# Designing a minibinder for 3-hydroxydecanoyl-[acyl-carrier-protein] dehydratase

Target sequence: MVDKRESYTKEDLLASGRGELFGAKGPQLPAPNMLMMDRVVKMTETGGNFDKGYVEAELDINPDLWFFGCHFIGDPVMPGCLGLDAMWQLVGFYLGWLGGEGKGRALGVGEVKFTGQVLPTAKKVTYRIHFKRIVNRRLIMGLADGEVLVDGRLIYTASDLKVGLFQDTSAF

Starting binder: GREFDPEMTAEVEEDENGDLTVTLRELTNVTEEDLLDDPRGLVYADLFHQIFHEAAGKVDEIFANR

Folding the sequences together gives this model.
């Protein structure tokens, strides 16, 4: 049912946003504007810092990206929260890739360290997600550490990113 | 049954190098079982989003004023 490929194009990620990649019951990425990556370049069930799963994804940077036009006028910078959201997007995407069903919600993070910014002059952001644990009980929940790099330089680290897939969000 | 009324804060700290750290501090005991329960997990997720989005905004402001 799930097409477990090791990489995904922008077109594939937009299909996830429409509910067309992992089936009608799978999680969806936000799209189009809130989708924070252009491609997934690596997805594996092993590897990463804990040898329990790894995702690597990329966002191409150019001055025309929507957030540079409004955040902030005359002082463009990628909002830190979008880089964080990208990491939760990828944890949720991975859960769907494993066959998980439900709607993704970020459930937390331990510590996030910010050591740099993404400016319009950058070329590429890279996200690295190192999975630590998958809980598959009444709900599916993923736990991972994350890294954000701009042009090869580490700018964010996050510990214990949590995302859960929820079955019934309509009543909430 | 036990009421589920989670409380948390997010703390922003700056070190000597100007690097910023955001740490989530749970003020109430929240268990994995709470998070795996549909209604409780969704309540927690909504609160977490609100709290952490506010903290990330502070980080952006600090960098912008440098």
């Amino acid at each position: 049912m799930v097409d477990k490929r090791e990489s995904y194009t922008k077109e594939d990620l937009l299909a996830s946003g429409r509910g067309e990649l992992f089936g009608a019951k799978g999680p969806q990425l936000p799209a189009p504007n809130m989708l924070m990556m252009d491609r997934v370049v690596k997805m594996t069930e092993t590897g990463g810092n804990f040898d329990k799963g790894y995702v690597e994804a990329e966002l191409d940077i150019n001055p025309d990206l929507w957030f540079f036009g409004c955040h902030f006028i005359g002082d463009p910078v990628m909002p830190g929260c979008l880089g964080l959201d990208a990491m939760w997007q990828l944890v949720g995407f991975y859960l769907g890739w494993l066959g998980g069903e439900g709607k993704g919600r970020a459930l937390g993070v331990g510590e996030v360290k910010f050591t740099g910014q993404v400016l319009p002059t950058a070329k590429k952001v890279t996200y690295r997600i190192h999975f630590k644990r998958i809980v598959n009980r009444r709900l599916i929940m993923g736990l991972a550490d994350g890294e954000v790099l701009v042009d090869g330089r580490l700018i964010y680290t996050a510990s214990d990113l949590k995302v859960g897939l929820f079955q019934d969000t309509s009543a909430f | 049954g036990r009421e589920f009324d989670p409380e948390m804060t997010a703390e922003v700290e700056e070190d000597e190098n100007g690097d910023l750290t955001v740490t989530l501090r749970e003020l109430t005991n929240v268990t994995e079982e709470d998070l795996l329960d549909d209604p409780r997990g969704l309540v927690y997720a909504d609160l977490f989003h609100q709290i952490f989005h506010e903290a990330a905004g502070k980080v952006d402001e600090i960098f912008a004023n440098r």

All structures and binding effects described here were computed rather than measured.

## 1. L20Y/F52E

The L20Y/F52E mutant was predicted to bind far less strongly than the starting design, which remained the baseline. No reliable pose emerged. On the binder's second strand, L20 had made a backbone hydrogen bond with target F114, while F52, in its second helix, had packed against target L84, W88, V109 and V112. Burying a charge in that hydrophobic patch was probably costly, though tyrosine may also have contributed.

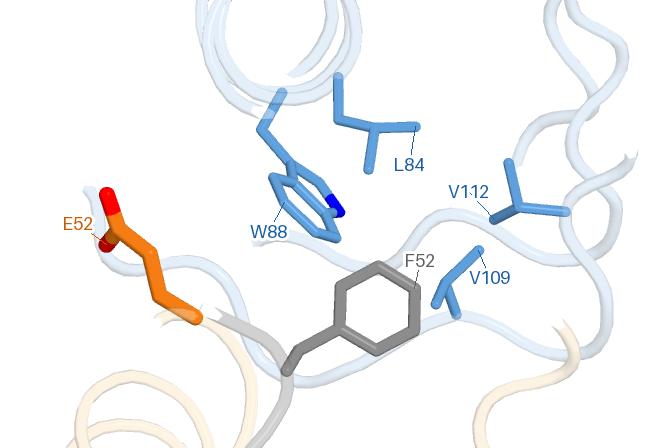
F52E overlaid on the earlier pose beside target L84, W88, V109 and V112, with the old side chain gray, the new one orange and target residues blue. Here and below, any dashes link polar atoms that lie close in one sampled model; a bond that most other predictions lack is treated as absent in the text.

## 2. E32A

The E32A change reduced predicted affinity. In the binder's first helix, E32 had formed a salt bridge with target R133 and rested against M141. Alanine touched target L107 instead, apparently a poor exchange for the charge pair.

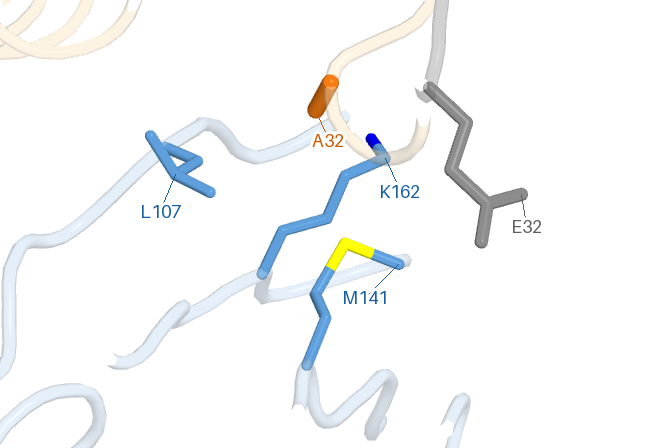
E32A near target L107, M141 and K162, with the old binder overlaid on the new pose.

## 3. A64K

A64K yielded a binder expected to grip the target less firmly than the baseline. Near the end of the second helix, A64 had grazed target loop residues F72 and D75. Lysine packed against F72 but formed no salt bridge with D75. These contacts did not explain the decline.

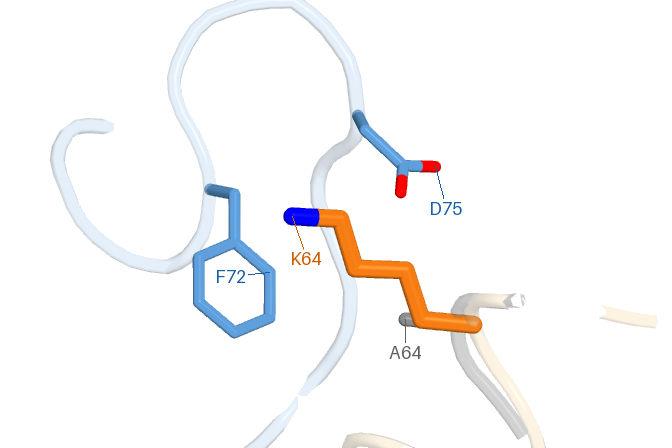
A64K beside target F72 and D75.

## 4. F52M

The F52M mutant was predicted to bind more strongly and became the baseline. Methionine kept phenylalanine's contacts with target W88 and V109 but gave up L84 and V112. Meanwhile, binder H49 gained a hydrogen bond to target D85 and packing against W88, and binder T23 met target E111. A flexible, still hydrophobic side chain may have let the helix settle better.

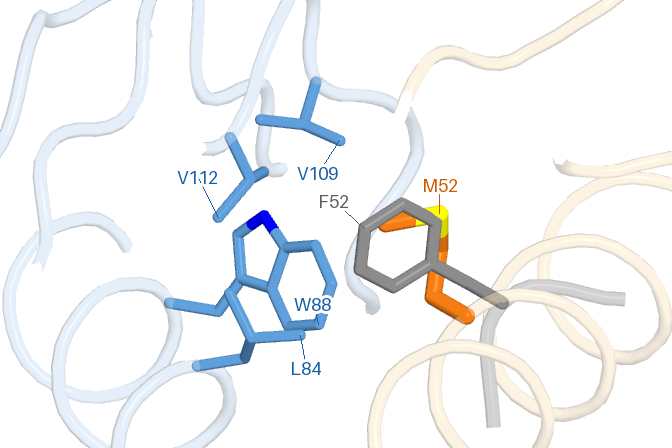
F52M among target L84, W88, V109 and V112.

## 5. D37S/F48D

The D37S/F48D changes sharply reduced predicted affinity, leaving no dependable pose. Binder loop residue D37 had formed a salt bridge with target R137 and a backbone hydrogen bond to R138. F48, in the second helix, had covered target W88 and the strand from A106 to V109. Losing the charge pair or putting aspartate on that largely nonpolar surface could each have hurt.

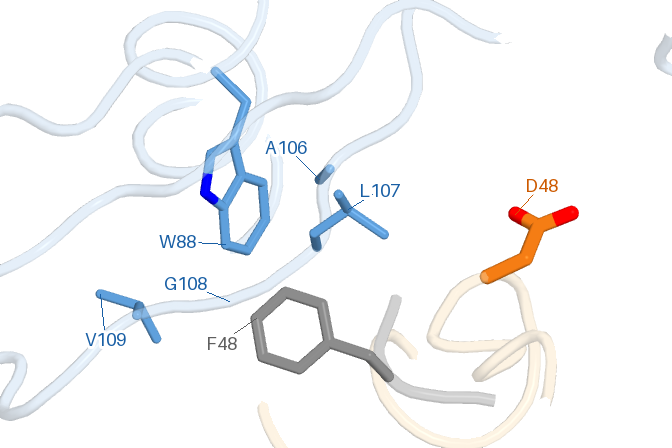
F48D overlaid on the earlier pose, with target W88 and A106 to V109.

## 6. E33D/A64D

E33D/A64D yielded a binder expected to grip about as firmly as the baseline, and it was not kept. Shortening E33 in the first helix removed its salt bridge with target R137, while D64 put a negative charge near target D75. Both looked unfavorable, so the contacts left this tolerance unexplained.

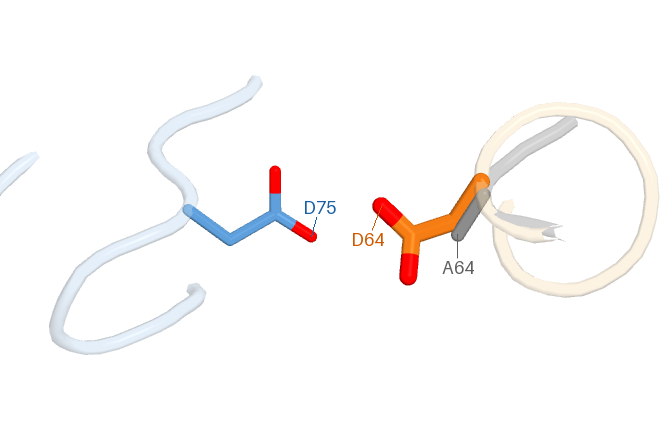
A64D beside target D75.

## 7. G41V

The G41V mutant was predicted to bind less strongly than the baseline. Early in the second helix, G41 had only brushed target L107 and F166. Valine packed against F166, but binder A45 lost contact with target R105, suggesting that the branched side chain nudged the helix out of place.

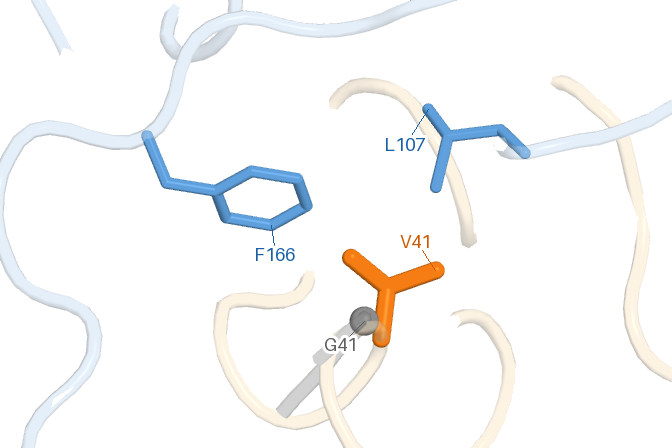
G41V near target L107 and F166.

## 8. D60E

The D60E change greatly reduced predicted affinity. Late in the second helix, D60 had packed against target H71 and P79 and hydrogen-bonded to the G80 backbone. Glutamate kept these contacts and added hydrogen bonds to H71 and the C81 backbone, while binder L42 reached target R105. However, binder H49 lost target D85 and W88, and binder T23 lost E111. The longer side chain seemingly made local gains at the expense of the overall fit.

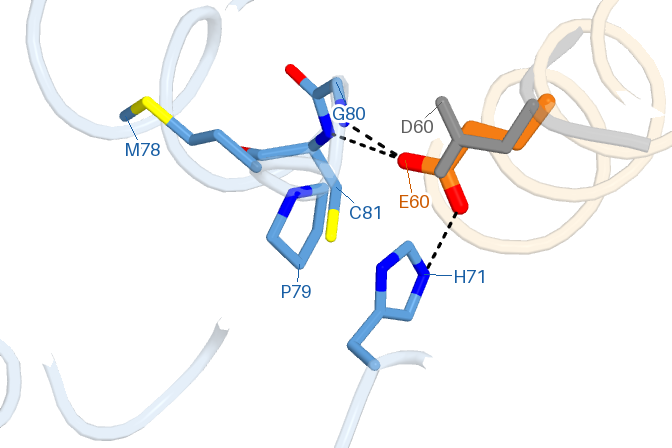
D60E with target H71 and M78 to C81.

## 9. V59F

V59F yielded a binder expected to grip far less firmly, with no convincing pose. V59, in the second helix, had rested against target F114. Phenylalanine was also hydrophobic, so the likely problem was too little room for its ring.

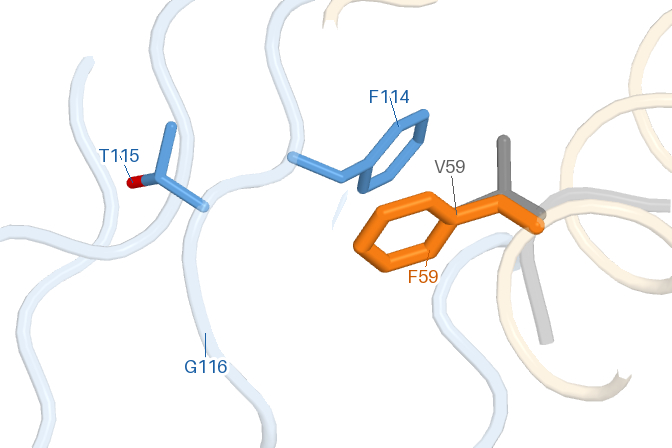
V59F near target F114, T115 and G116.

## 10. L20I

The L20I mutant was predicted to bind about as strongly as the baseline and was not carried forward. Isoleucine preserved the hydrogen bond to target F114, and binder F63 gained a contact with target G116. Because that bond used backbone atoms, a similar side chain suited to a strand could plausibly support it equally well.

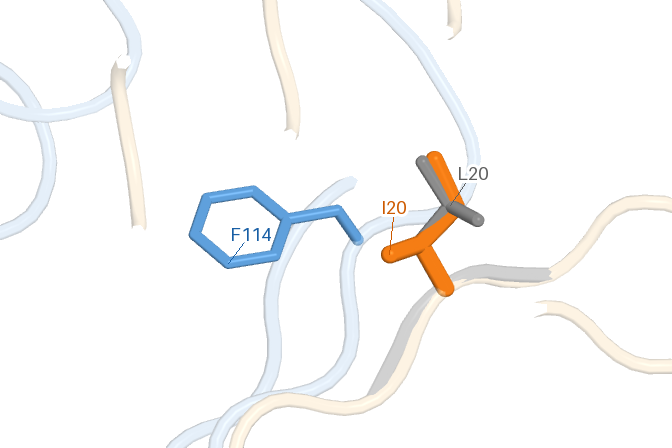
L20I beside target F114.

## 11. L24D/Y44W

The L24D/Y44W changes lowered predicted affinity steeply, and the pose became uncertain. L24, on the second strand, had lightly touched target V109 and G110, while Y44, in the second helix, had packed against target L107. Aspartate may have destabilized the strand, or tryptophan may have crowded L107; neither was tested alone.

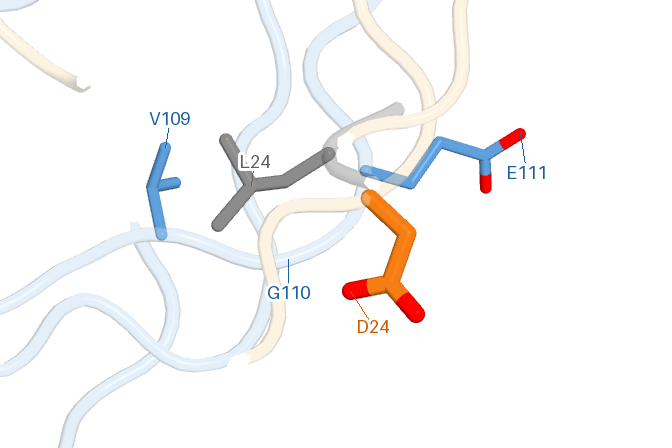
L24D near target V109, G110 and E111.

## 12. L42I/H49P

L42I/H49P yielded a binder expected to grip much less firmly. In the second helix, I42 kept leucine's contacts with target F166 and F172 but lost T169. P49 lost histidine's hydrogen bond to target D85 and its packing against W88. The binder's strand also seemed to slip, with T21 replacing D19 against target T115 and V22 bonding to F114. Proline, which disrupts helices, was the likelier cause, though it was not isolated.

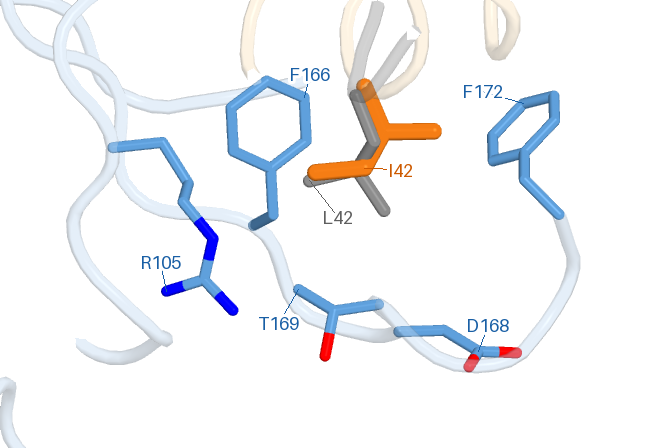
L42I among target R105, F166, D168, T169 and F172.

## 13. L20Y/A45R

The L20Y/A45R mutant was predicted to bind far less strongly and had no trustworthy pose. Binder L20 had paired with the target F114 backbone, and A45, in the second helix, had sat against target R105. Arginine there could have brought crowding and charge repulsion. However, both mutants containing L20Y lost their pose, so tyrosine also remained suspect.

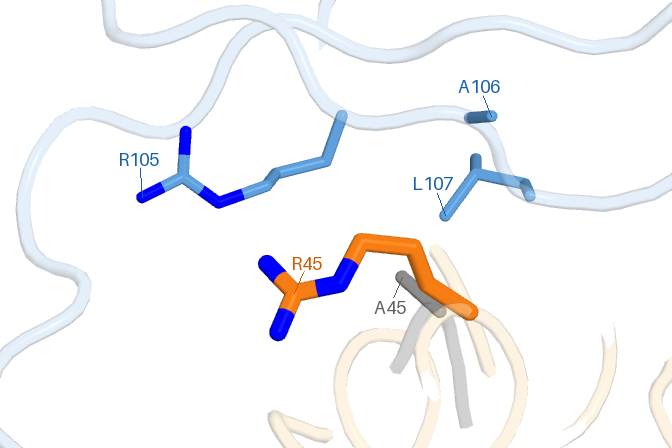
A45R near target R105, A106 and L107.

## 14. M52Q

The M52Q change caused a large drop in predicted affinity. Glutamine retained methionine's contact with target W88 but lost V109. The strand apparently slipped here too, as binder D19 lost its salt bridge with target K113 and its packing on T115. Since glutamine and methionine are similar in size, this suggested that the site needed a nonpolar side chain.

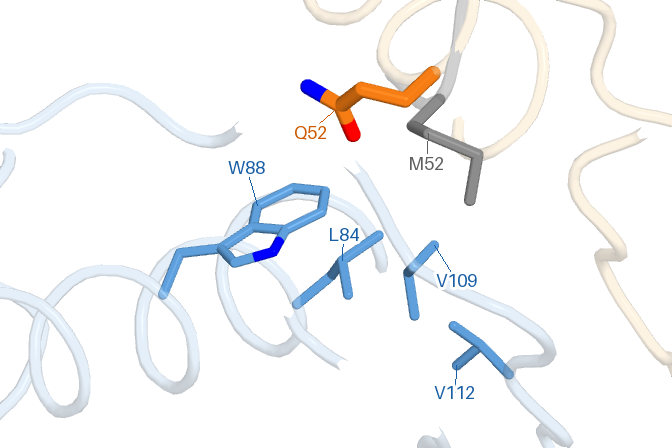
M52Q among target L84, W88, V109 and V112.

## 15. A45G/F48Q

A45G/F48Q yielded a binder expected to grip far less firmly than the baseline. G45 lost alanine's contact with target R105, which binder L42 picked up, and only skimmed A106 and L107. Q48 still touched target W88 and G108 but lost A106, L107 and V109. Reduced hydrophobic coverage and a glycine-loosened helix could both have contributed.

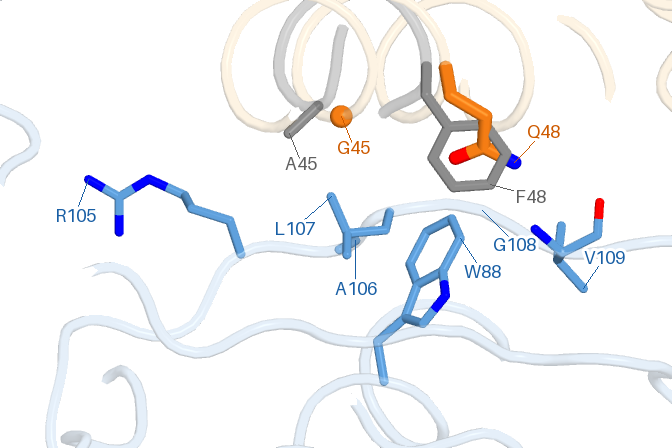
F48Q and A45G with target W88 and R105 to V109.

## 16. A64R

The A64R mutant was predicted to bind more strongly and became the baseline, retaining M52. Where alanine had barely reached target D75, arginine formed a salt bridge with it and packed against both D75 and F72. Lysine had fared worse and aspartate had been tolerated alongside E33D, so charge alone was an inadequate explanation. The reach and flat shape of arginine's guanidinium group probably mattered.

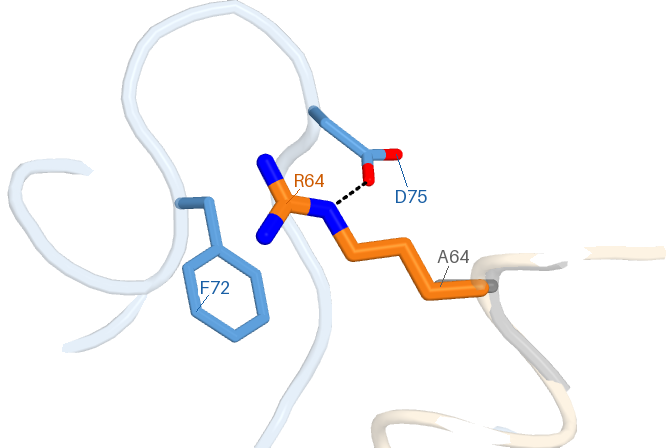
A64R beside target F72 and D75.

## 17. L36E/D38P

The L36E/D38P changes enhanced predicted affinity, and both were kept. In the first helix, L36 had packed against target L139; glutamate instead lay against R137, R138 and M141 and formed a salt bridge with R137. Binder E32 gained salt bridges with target R137 and K162, although binder T23 lost target E111. P38 kept aspartate's contact with target F166. An acid plausibly suited this basic patch, and proline is often comfortable at the start of a helix, but their contributions could not be separated.

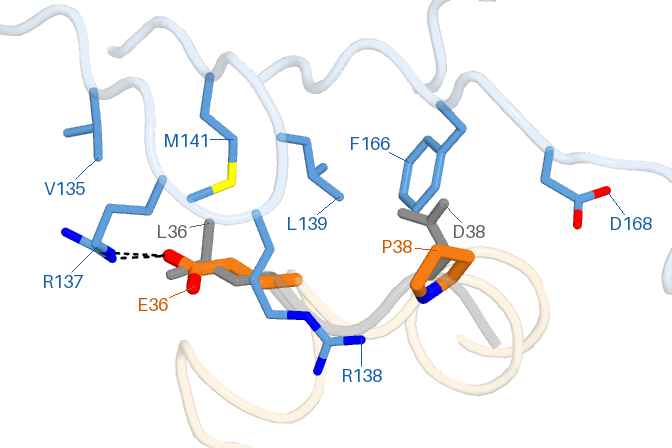
L36E and D38P with target R137, R138, L139, M141 and F166.

## What this target wants from a binder

The best design carried L36E/D38P/F52M/A64R. It was predicted to bind far more strongly than the starting design, and its interface was modelled with confidence.

Final binder: GREFDPEMTAEVEEDENGDLTVTLRELTNVTEEDLEDPPRGLVYADLFHQIMHEAAGKVDEIFRNR

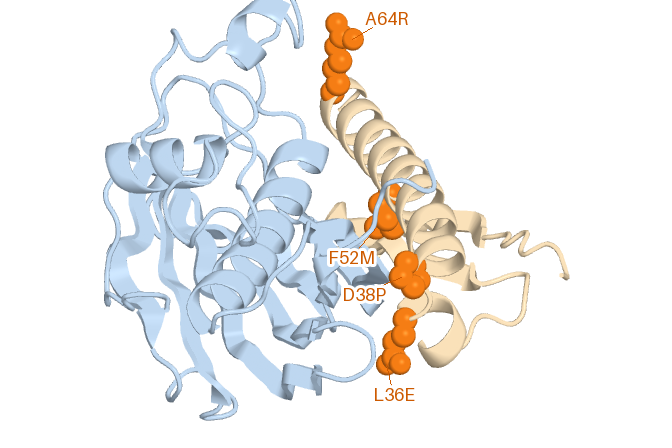
The final complex, with the target pale blue, the binder pale orange and side chains that differ from the start as orange spheres.

The predictions favored a hydrophobic core against target W88 and A106 to V109, supplied by binder F48 and M52, with binder H49 and H53 hydrogen-bonding to target D85. Binder Y44 and L42 extended the packing to target L107, F166 and F172. Alongside, binder L20 and V22 paired through their backbones with target F114 and V112, and position 20 accepted leucine or isoleucine. At the edges, the predictions favored acids at binder positions 32 and 36 facing target R133, R137 and K162, arginine at 64 facing target F72 and D75, and a short aspartate at 60 against the target G80 backbone.

The single changes argued against extra bulk at binder positions 41, 59 and 60, glutamine at 52, alanine at 32 and lysine at 64. Paired changes cast less certain doubt on polar residues at 48, proline at 49, tyrosine at 20 and replacements for A45. Added local contacts did not ensure better predicted binding when the rest of the interface shifted.